User: The target is an SgcJ/EcaC family oxidoreductase from Chitinophagaceae.

Target sequence: MRLLLLLLLAFSLQSAQAQAGKDSTAIKATLRAWNKALEAKNLDKALAIFDDSPQTLMVGSAPGEIFQGKAAIRKVLSAFLNYSEVVLNLSRARIDGNGHTAWVFVEGTIRVAGGGSVAEEPYRVSIVLVRRNGTWKWRLFHGDVPKEN

Starting minibinder sequence: DDEVDIDGVRVRVVRRDGELQPAPSFDDDVPASTVLNVLFQAVAAVDAQGDDPEAARRALEELRRRR

The predicted pose of the binder on its target:
Amino acid sequence: MRLLLLLLLAFSLQSAQAQAGKDSTAIKATLRAWNKALEAKNLDKALAIFDDSPQTLMVGSAPGEIFQGKAAIRKVLSAFLNYSEVVLNLSRARIDGNGHTAWVFVEGTIRVAGGGSVAEEPYRVSIVLVRRNGTWKWRLFHGDVPKEN
Amino acid sequence: DDEVDIDGVRVRVVRRDGELQPAPSFDDDVPASTVLNVLFQAVAAVDAQGDDPEAARRALEELRRRR
Repeated sequence: MRLLLLLLLAFSLQSAQAQAGKDSTAIKATLRAWNKALEAKNLDKALAIFDDSPQTLMVGSAPGEIFQGKAAIRKVLSAFLNYSEVVLNLSRARIDGNGHTAWVFVEGTIRVAGGGSVAEEPYRVSIVLVRRNGTWKWRLFHGDVPKEN
Repeated sequence: DDEVDIDGVRVRVVRRDGELQPAPSFDDDVPASTVLNVLFQAVAAVDAQGDDPEAARRALEELRRRR
């Protein structure tokens, strides 16, 4: 009786750890897909990472930079991809979740180019993900340029 | 003049893939966050005008006046 219960508990813990590892790998793949999509200036692939919910948000660091739903996100990314990129540092990503919802903190760099000039700043990104039919989608993207004191 | 200067970011209306879009240029002393803020507001202003380059430019002039 007691040995069987301990074996069942150990099996349950191993199964949960295996699923968490699969989720972490899949979530990290969405960050990689973002970096690839921006490098390729591929709007459709960048948009495909976001959840289809009308509640999905992309938020920037300045006032008024709140874009809700894929239509609004598409419009800003369309222009953004021509002059900007955000590169996420995958080796510094912190990923956690509960199998249905996940959250990521990741550092990166934002770069903007125009008219022969380039501006570059450190960038911090928080991402909330939801699981849809076995696939992880971005439900909230919030990027921020760290403030200097 | 074809450019509208908004907080040190010079914005032109260009056509890319059949759609009108703002195109920024700026000098080296303009922060990236400023360029992006102007770009995002300009996208909204230009998008509201449909396929009319003169209306898009007027919307950028109005955006400049509000800032």

Model: All structures and binding outcomes here are predicted by a model, not measured in an assay.

User: Do the binder replacements Arg16→Leu, Glu19→Asp and Val43→Ile strengthen or weaken the complex?

Model: They are predicted to do neither, so the starting design remains the running best. The binder gives up Arg16's hydrogen bond to target Asn82 and Glu19's salt bridge to target Arg74, while helix position 43 shifts from target Lys75 to Val76 and Ala79. Those polar links may be dispensable, or the new packing may offset their loss.

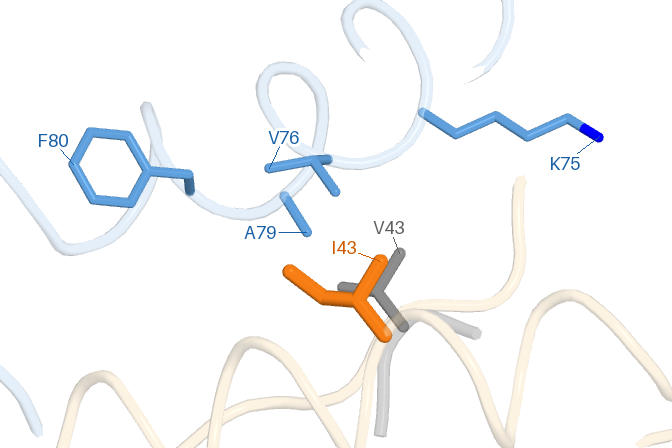
Val43→Ile near target Lys75, Val76, Ala79 and Phe80, with the old side chain gray, the new one orange and target residues blue. Each close-up shows one of several predicted models, with close polar atoms joined by dashes; the text follows the consensus of the predictions, so the two can differ.

User: If we make Pro24→Phe and Val43→Trp, do we lose affinity?

Model: Yes, predicted affinity falls sharply. Strand residue Pro24 rests against target Tyr83 and Val43 against target Lys75, but the new design cannot be placed reliably on the target. The aromatic rings may be too bulky, though neither can be blamed individually.

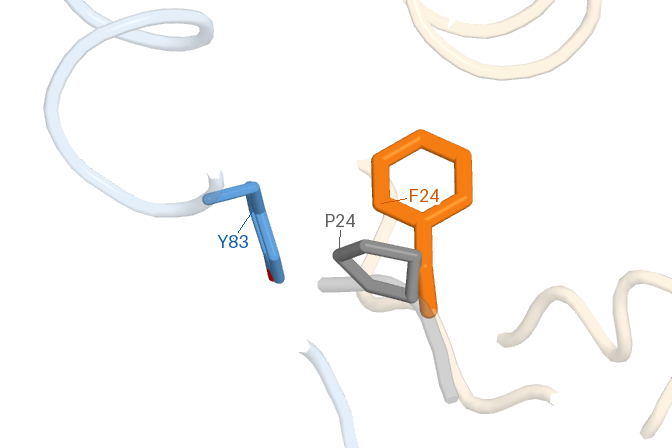
Pro24→Phe beside target Tyr83.

User: Does Asp28→Gly compromise recognition of the target?

Model: No, predicted recognition improves, and this becomes the running best. Asp28, in a binder loop, hydrogen-bonds to target Ser117, which glycine only grazes. Losing a bond does not explain a gain; perhaps the loop benefits from more flexibility or less charge.

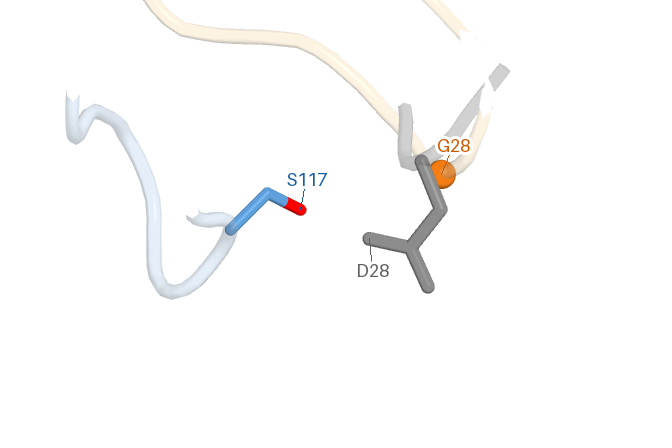
Asp28→Gly beside target Ser117.

User: Do Arg16→Trp, Ser25→Ala and Ala32→Ser strengthen or weaken the complex?

Model: They weaken the modelled complex and are dropped. Trp16 loses arginine's hydrogen bond, now to target Tyr83, and position 25 stays marginal. In the binder helix, Ser32 still meets target Ala119 and Glu121, but bonds to Glu121 through its side chain instead of its backbone, and neighboring Ser33 loses a hydrogen bond to that glutamate. Either region could account for the decline.

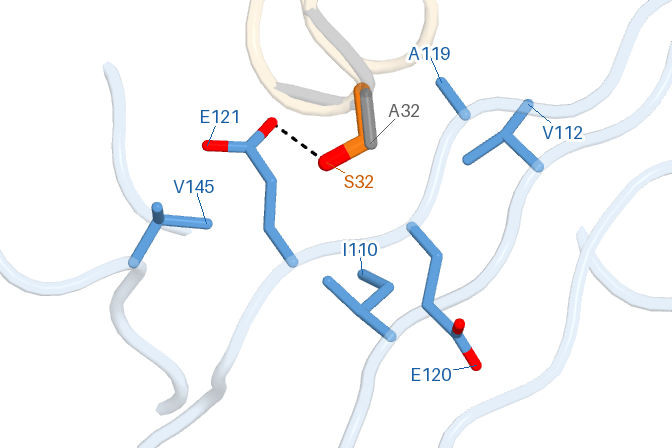
Ala32→Ser among target Ile110, Val112, Ala119 and Glu121.

User: If we make Pro24→Ile, do we lose affinity?

Model: Yes, computed affinity falls, so Pro24 stays. Isoleucine keeps the contact with target Tyr83 and adds a backbone hydrogen bond to it. However, binder Phe26 loses contact with target Val118 and Ala119, suggesting that the adjoining loop shifts at a cost.

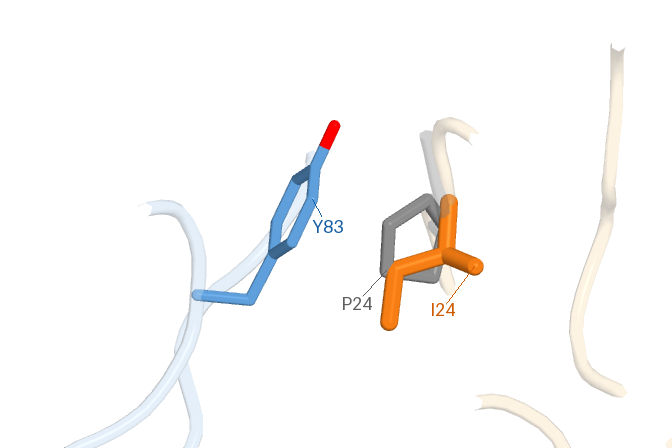
Pro24→Ile beside target Tyr83.

User: Does Ala32→Pro compromise recognition?

Model: Yes, predicted recognition suffers, and the running best stands. Proline still lies against target Ala119 and Glu121, but has no amide hydrogen for alanine's backbone bond to Glu121. Binder Ser33 also loses a bond to Glu121, and binder Phe26 and Leu39 lose some packing, so the cost may come from this wider loosening.

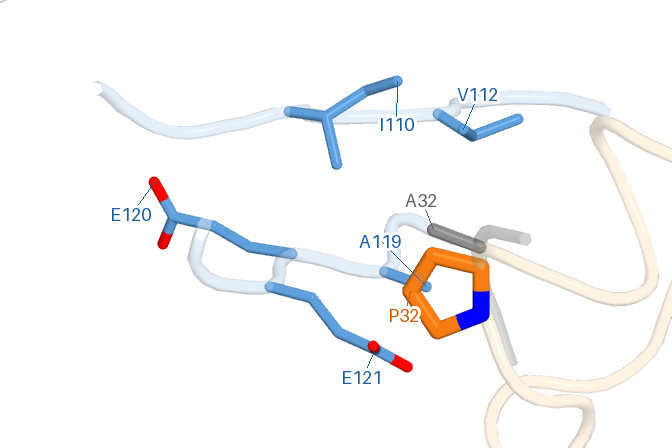
Ala32→Pro near target Val112, Ala119 and Glu121.

User: Do Pro24→Ile, Asp29→Gly and Asn37→Asp together strengthen or weaken the complex?

Model: They strengthen it in the prediction, and all three enter the running best. Ile24 again bonds through its backbone to target Tyr83, while loop position 29 has no lasting target contact before or after. Helix residue 37 trades a hydrogen bond to target Glu65 for a seemingly unfavorable pairing of negative charges. Yet binder Ala32, Leu36 and Phe40 gain contacts with target Val112, Tyr123 and Gly60, respectively, so the helix may sit better. Since Ile24 alone is unfavorable, its partners appear to matter.

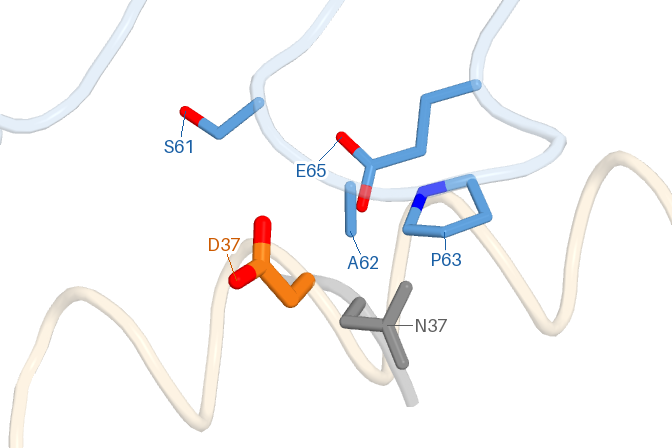
Asn37→Asp near target Ser61, Ala62, Pro63 and Glu65.

User: If we make Ile24→Ala, Phe26→His and Leu36→Val, do we lose affinity?

Model: Yes, affinity is expected to fall, and none is kept. Ala24 loses the bond and most of the contact with target Tyr83. Val36 keeps target Phe80 and Ile110 but no longer reaches Tyr123. His26 stays against target Val112 and Gly114 and adds hydrogen bonds to that stretch of backbone, which apparently cannot make up for the reduced hydrophobic packing.

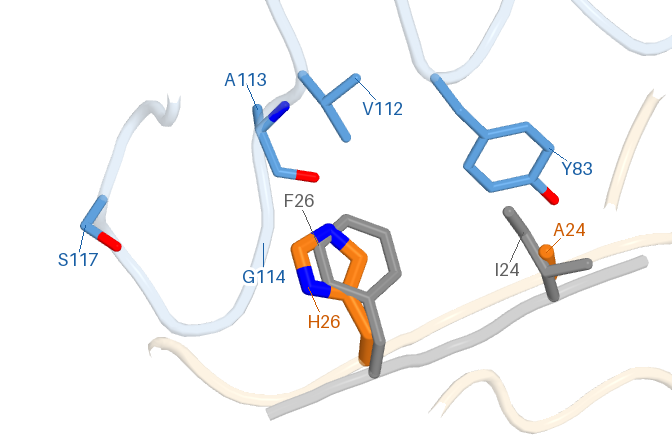
Phe26→His and Ile24→Ala near target Tyr83, Val112, Ala113 and Gly114.

User: Do Phe26→Asn, Gln41→Asn and Val43→Leu compromise recognition?

Model: Yes, modelled recognition is badly compromised, so the running best is unchanged. Asn26 bonds to target Ser117 but abandons the surface that phenylalanine covers, target Val112, Ala113 and Gly114. The shorter Asn41 loses glutamine's hydrogen bond to the backbone of target Pro63, and Leu43 moves from target Phe67 and Lys75 toward Ala79. The damage may be shared between loop and helix.

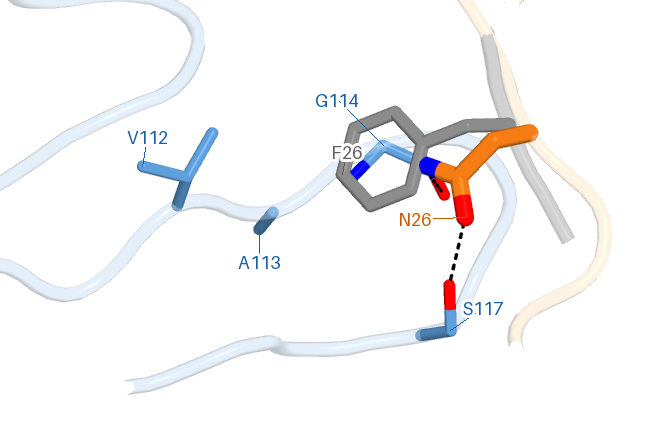
Phe26→Asn near target Val112, Ala113, Gly114 and Ser117.

User: Do Pro22→Ala, Ala23→Glu and Ala32→Gly strengthen or weaken the complex?

Model: They greatly weaken the predicted complex and are discarded. Position 22 remains peripheral and Glu23 gains contact with target Tyr83, but binder Ile24 loses its bond there. Gly32 keeps the backbone bond to target Glu121 while losing all of alanine's packing, including that with target Ile110, Val112 and Ala119. That methyl group plausibly fills a small hollow, and glycine may also destabilize the helix.

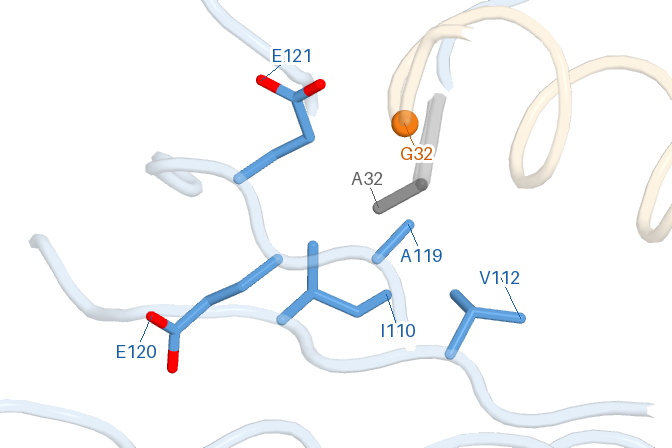
Ala32→Gly among target Ile110, Val112, Ala119 and Glu121.

User: If we make Arg16→Phe and Asp37→Asn, do we lose affinity?

Model: Yes, predicted affinity drops, so neither is adopted. Position 16 makes only glancing contacts either way. Asn37 removes the like charge beside target Glu65, keeps contact with target Ala62 and bonds to target Ser61. That looks favorable, so the contacts leave this result unexplained.

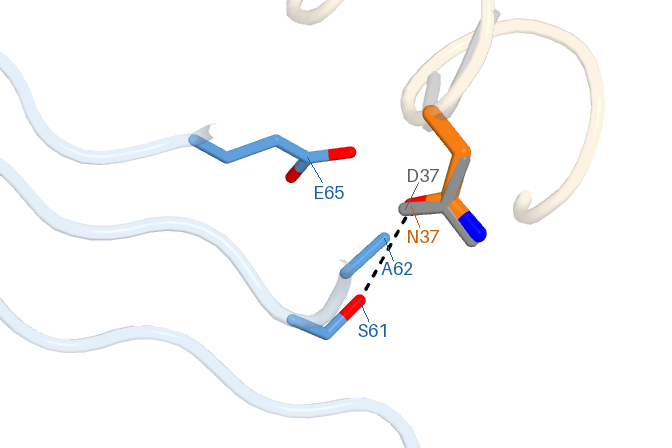
Asp37→Asn near target Ser61, Ala62 and Glu65.

User: Do Phe26→Gln, Ala44→Ser and Asp47→Tyr compromise recognition?

Model: Yes, computed recognition is far poorer, and the running best holds. Gln26 exchanges the ring's packing for a backbone hydrogen bond with target Gly115. Ser44 retains alanine's contact with target Phe67, while Tyr47 touches target Lys75 but cannot form aspartate's salt bridge. Losing the ring and the charge pair probably matters, in unknown proportions.

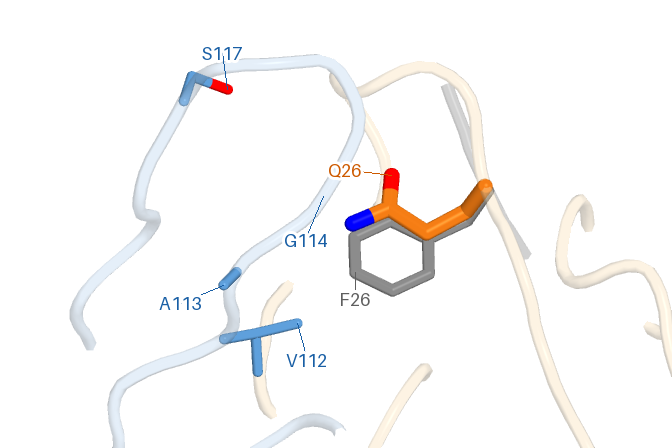
Phe26→Gln near target Val112, Ala113, Gly114 and Ser117.

User: Do Asp37→His and Ala44→Pro strengthen or weaken the complex?

Model: They strengthen the modelled complex, making this the running best. His37 lies against target Ser61 and Ala62 and hydrogen-bonds to target Glu65, which likely suits that acidic neighbor better than aspartate does. Pro44 keeps the contact with target Phe67, and binder Leu39 shifts from target Ala79 to Tyr83. The two replacements' contributions cannot be separated.

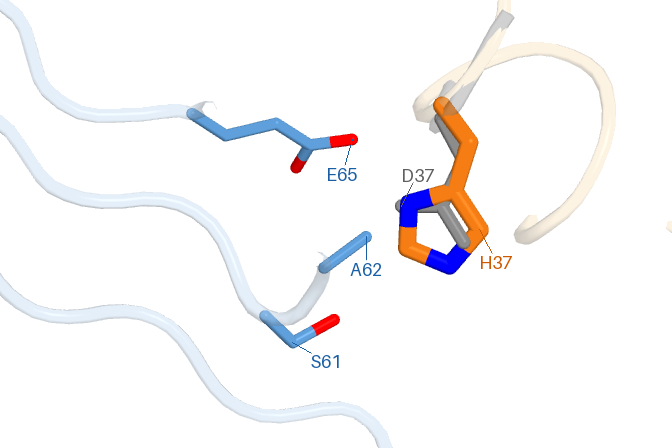
Asp37→His near target Ser61, Ala62 and Glu65.

User: If we make Glu19→Lys, Ile24→Leu and Phe26→Asp, do we lose affinity?

Model: Yes, predicted affinity falls steeply, and the design is set aside. No dependable binding arrangement emerges, so the new contacts are unknown. In the running best, Glu19 is peripheral, Ile24 holds target Tyr83, and Phe26 covers target Val112, Ala113, Gly114 and Ser117. Putting a charge on that largely nonpolar surface is a plausible cause.

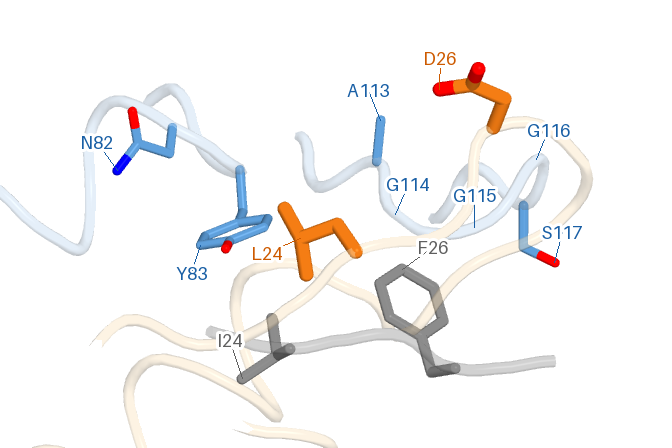
Ile24→Leu and Phe26→Asp, laid onto the earlier design's pose, near target Tyr83, Ala113, Gly114 and Ser117.

User: Does Ala32→Pro compromise recognition in the present running best?

Model: No, predicted recognition is about the same, so Ala32 stays. Proline again forfeits the backbone bond to target Glu121, and the binder loop loses some contact with target Ser117. This time, however, binder Ser33 keeps its bonds to Glu121, and proline preserves alanine's packing, which now includes target Ile110 and Val112. That support may explain why it is tolerated here.

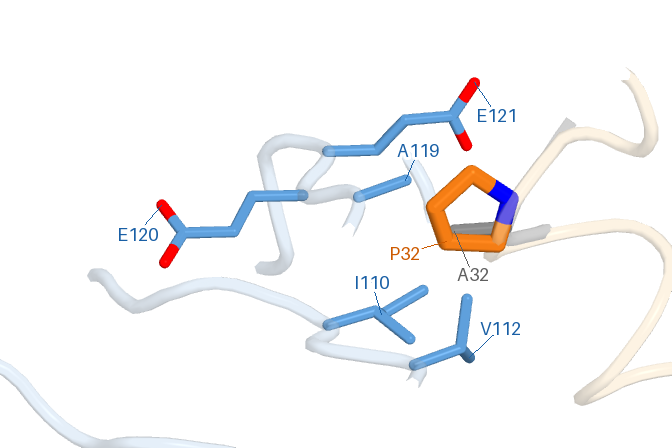
Ala32→Pro among target Ile110, Val112, Ala119 and Glu121.

User: Do Ser33→Asn, Leu39→Val and Phe40→Leu strengthen or weaken the complex?

Model: They are predicted to weaken it and are not kept. Asn33 retains the backbone bond to target Glu121 but loses the side-chain one, and Val39 falls short of target Tyr83. Leu40 keeps target Glu65 and Phe67 but loses Gly60, Val76 and Phe80, suggesting that it underfills the space the ring occupies.

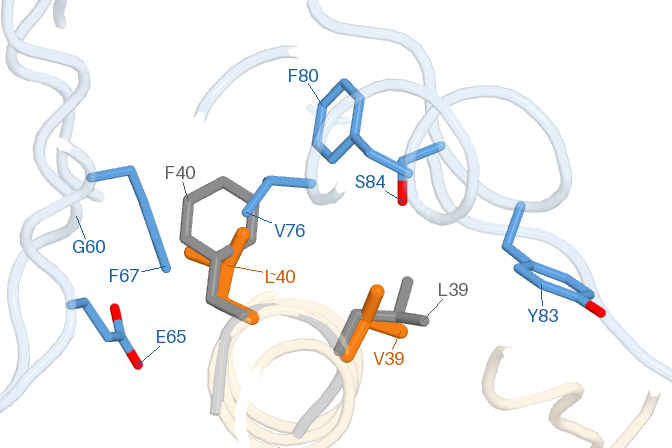
Phe40→Leu and Leu39→Val near target Gly60, Phe67, Val76, Phe80 and Tyr83.

User: Which design is best overall?

Model: The one carrying Pro24→Ile, Asp28→Gly, Asp29→Gly, Asn37→His and Ala44→Pro. It is predicted to bind far better than the start, with a confidently modelled interface.

Its sequence: DDEVDIDGVRVRVVRRDGELQPAISFDGGVPASTVLHVLFQAVPAVDAQGDDPEAARRALEELRRRR

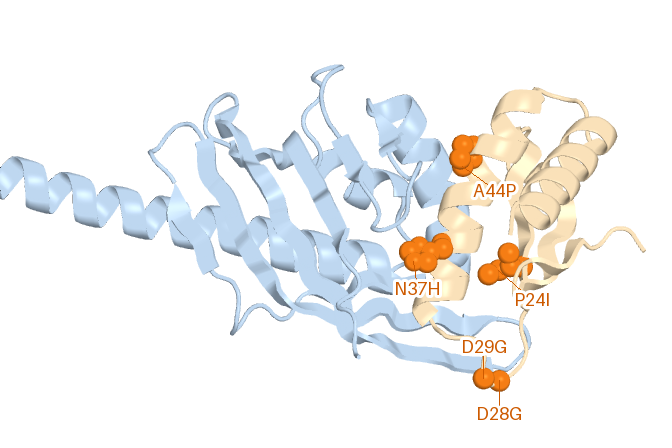
The whole final complex, with the target pale blue, the binder pale orange and side chains that differ from the start as orange spheres.

User: What does this target want from a binder?

Model: The predictions favor a hydrophobic helix face, with binder Leu36 against target Phe80, Ile110 and Tyr123, and an aromatic Phe40 among target Phe67, Val76 and Phe80. Compact Ala32 fits beside target Val112, and Val43 beside Lys75 and Val76. Outside the helix, they favor Phe26 over target Val112 through Gly114, and glycine at 28. Binder Ile24 joins Leu39 on target Tyr83, but is favored only in combination.

Around that core, the best design pairs binder Ser33 with target Glu121, His37 and Gln41 with target Glu65, Asp47 with target Lys75, and Gln21 with target Ser78 and Asn82.

The predictions argue against polar residues at binder position 26, glycine at 32, smaller side chains at 36, 39 and 40, and bulky rings at 24 and 43 together. These warnings come from combined replacements, so each is tentative. Overall, preserving nonpolar packing appears more valuable than adding a hydrogen bond at its expense.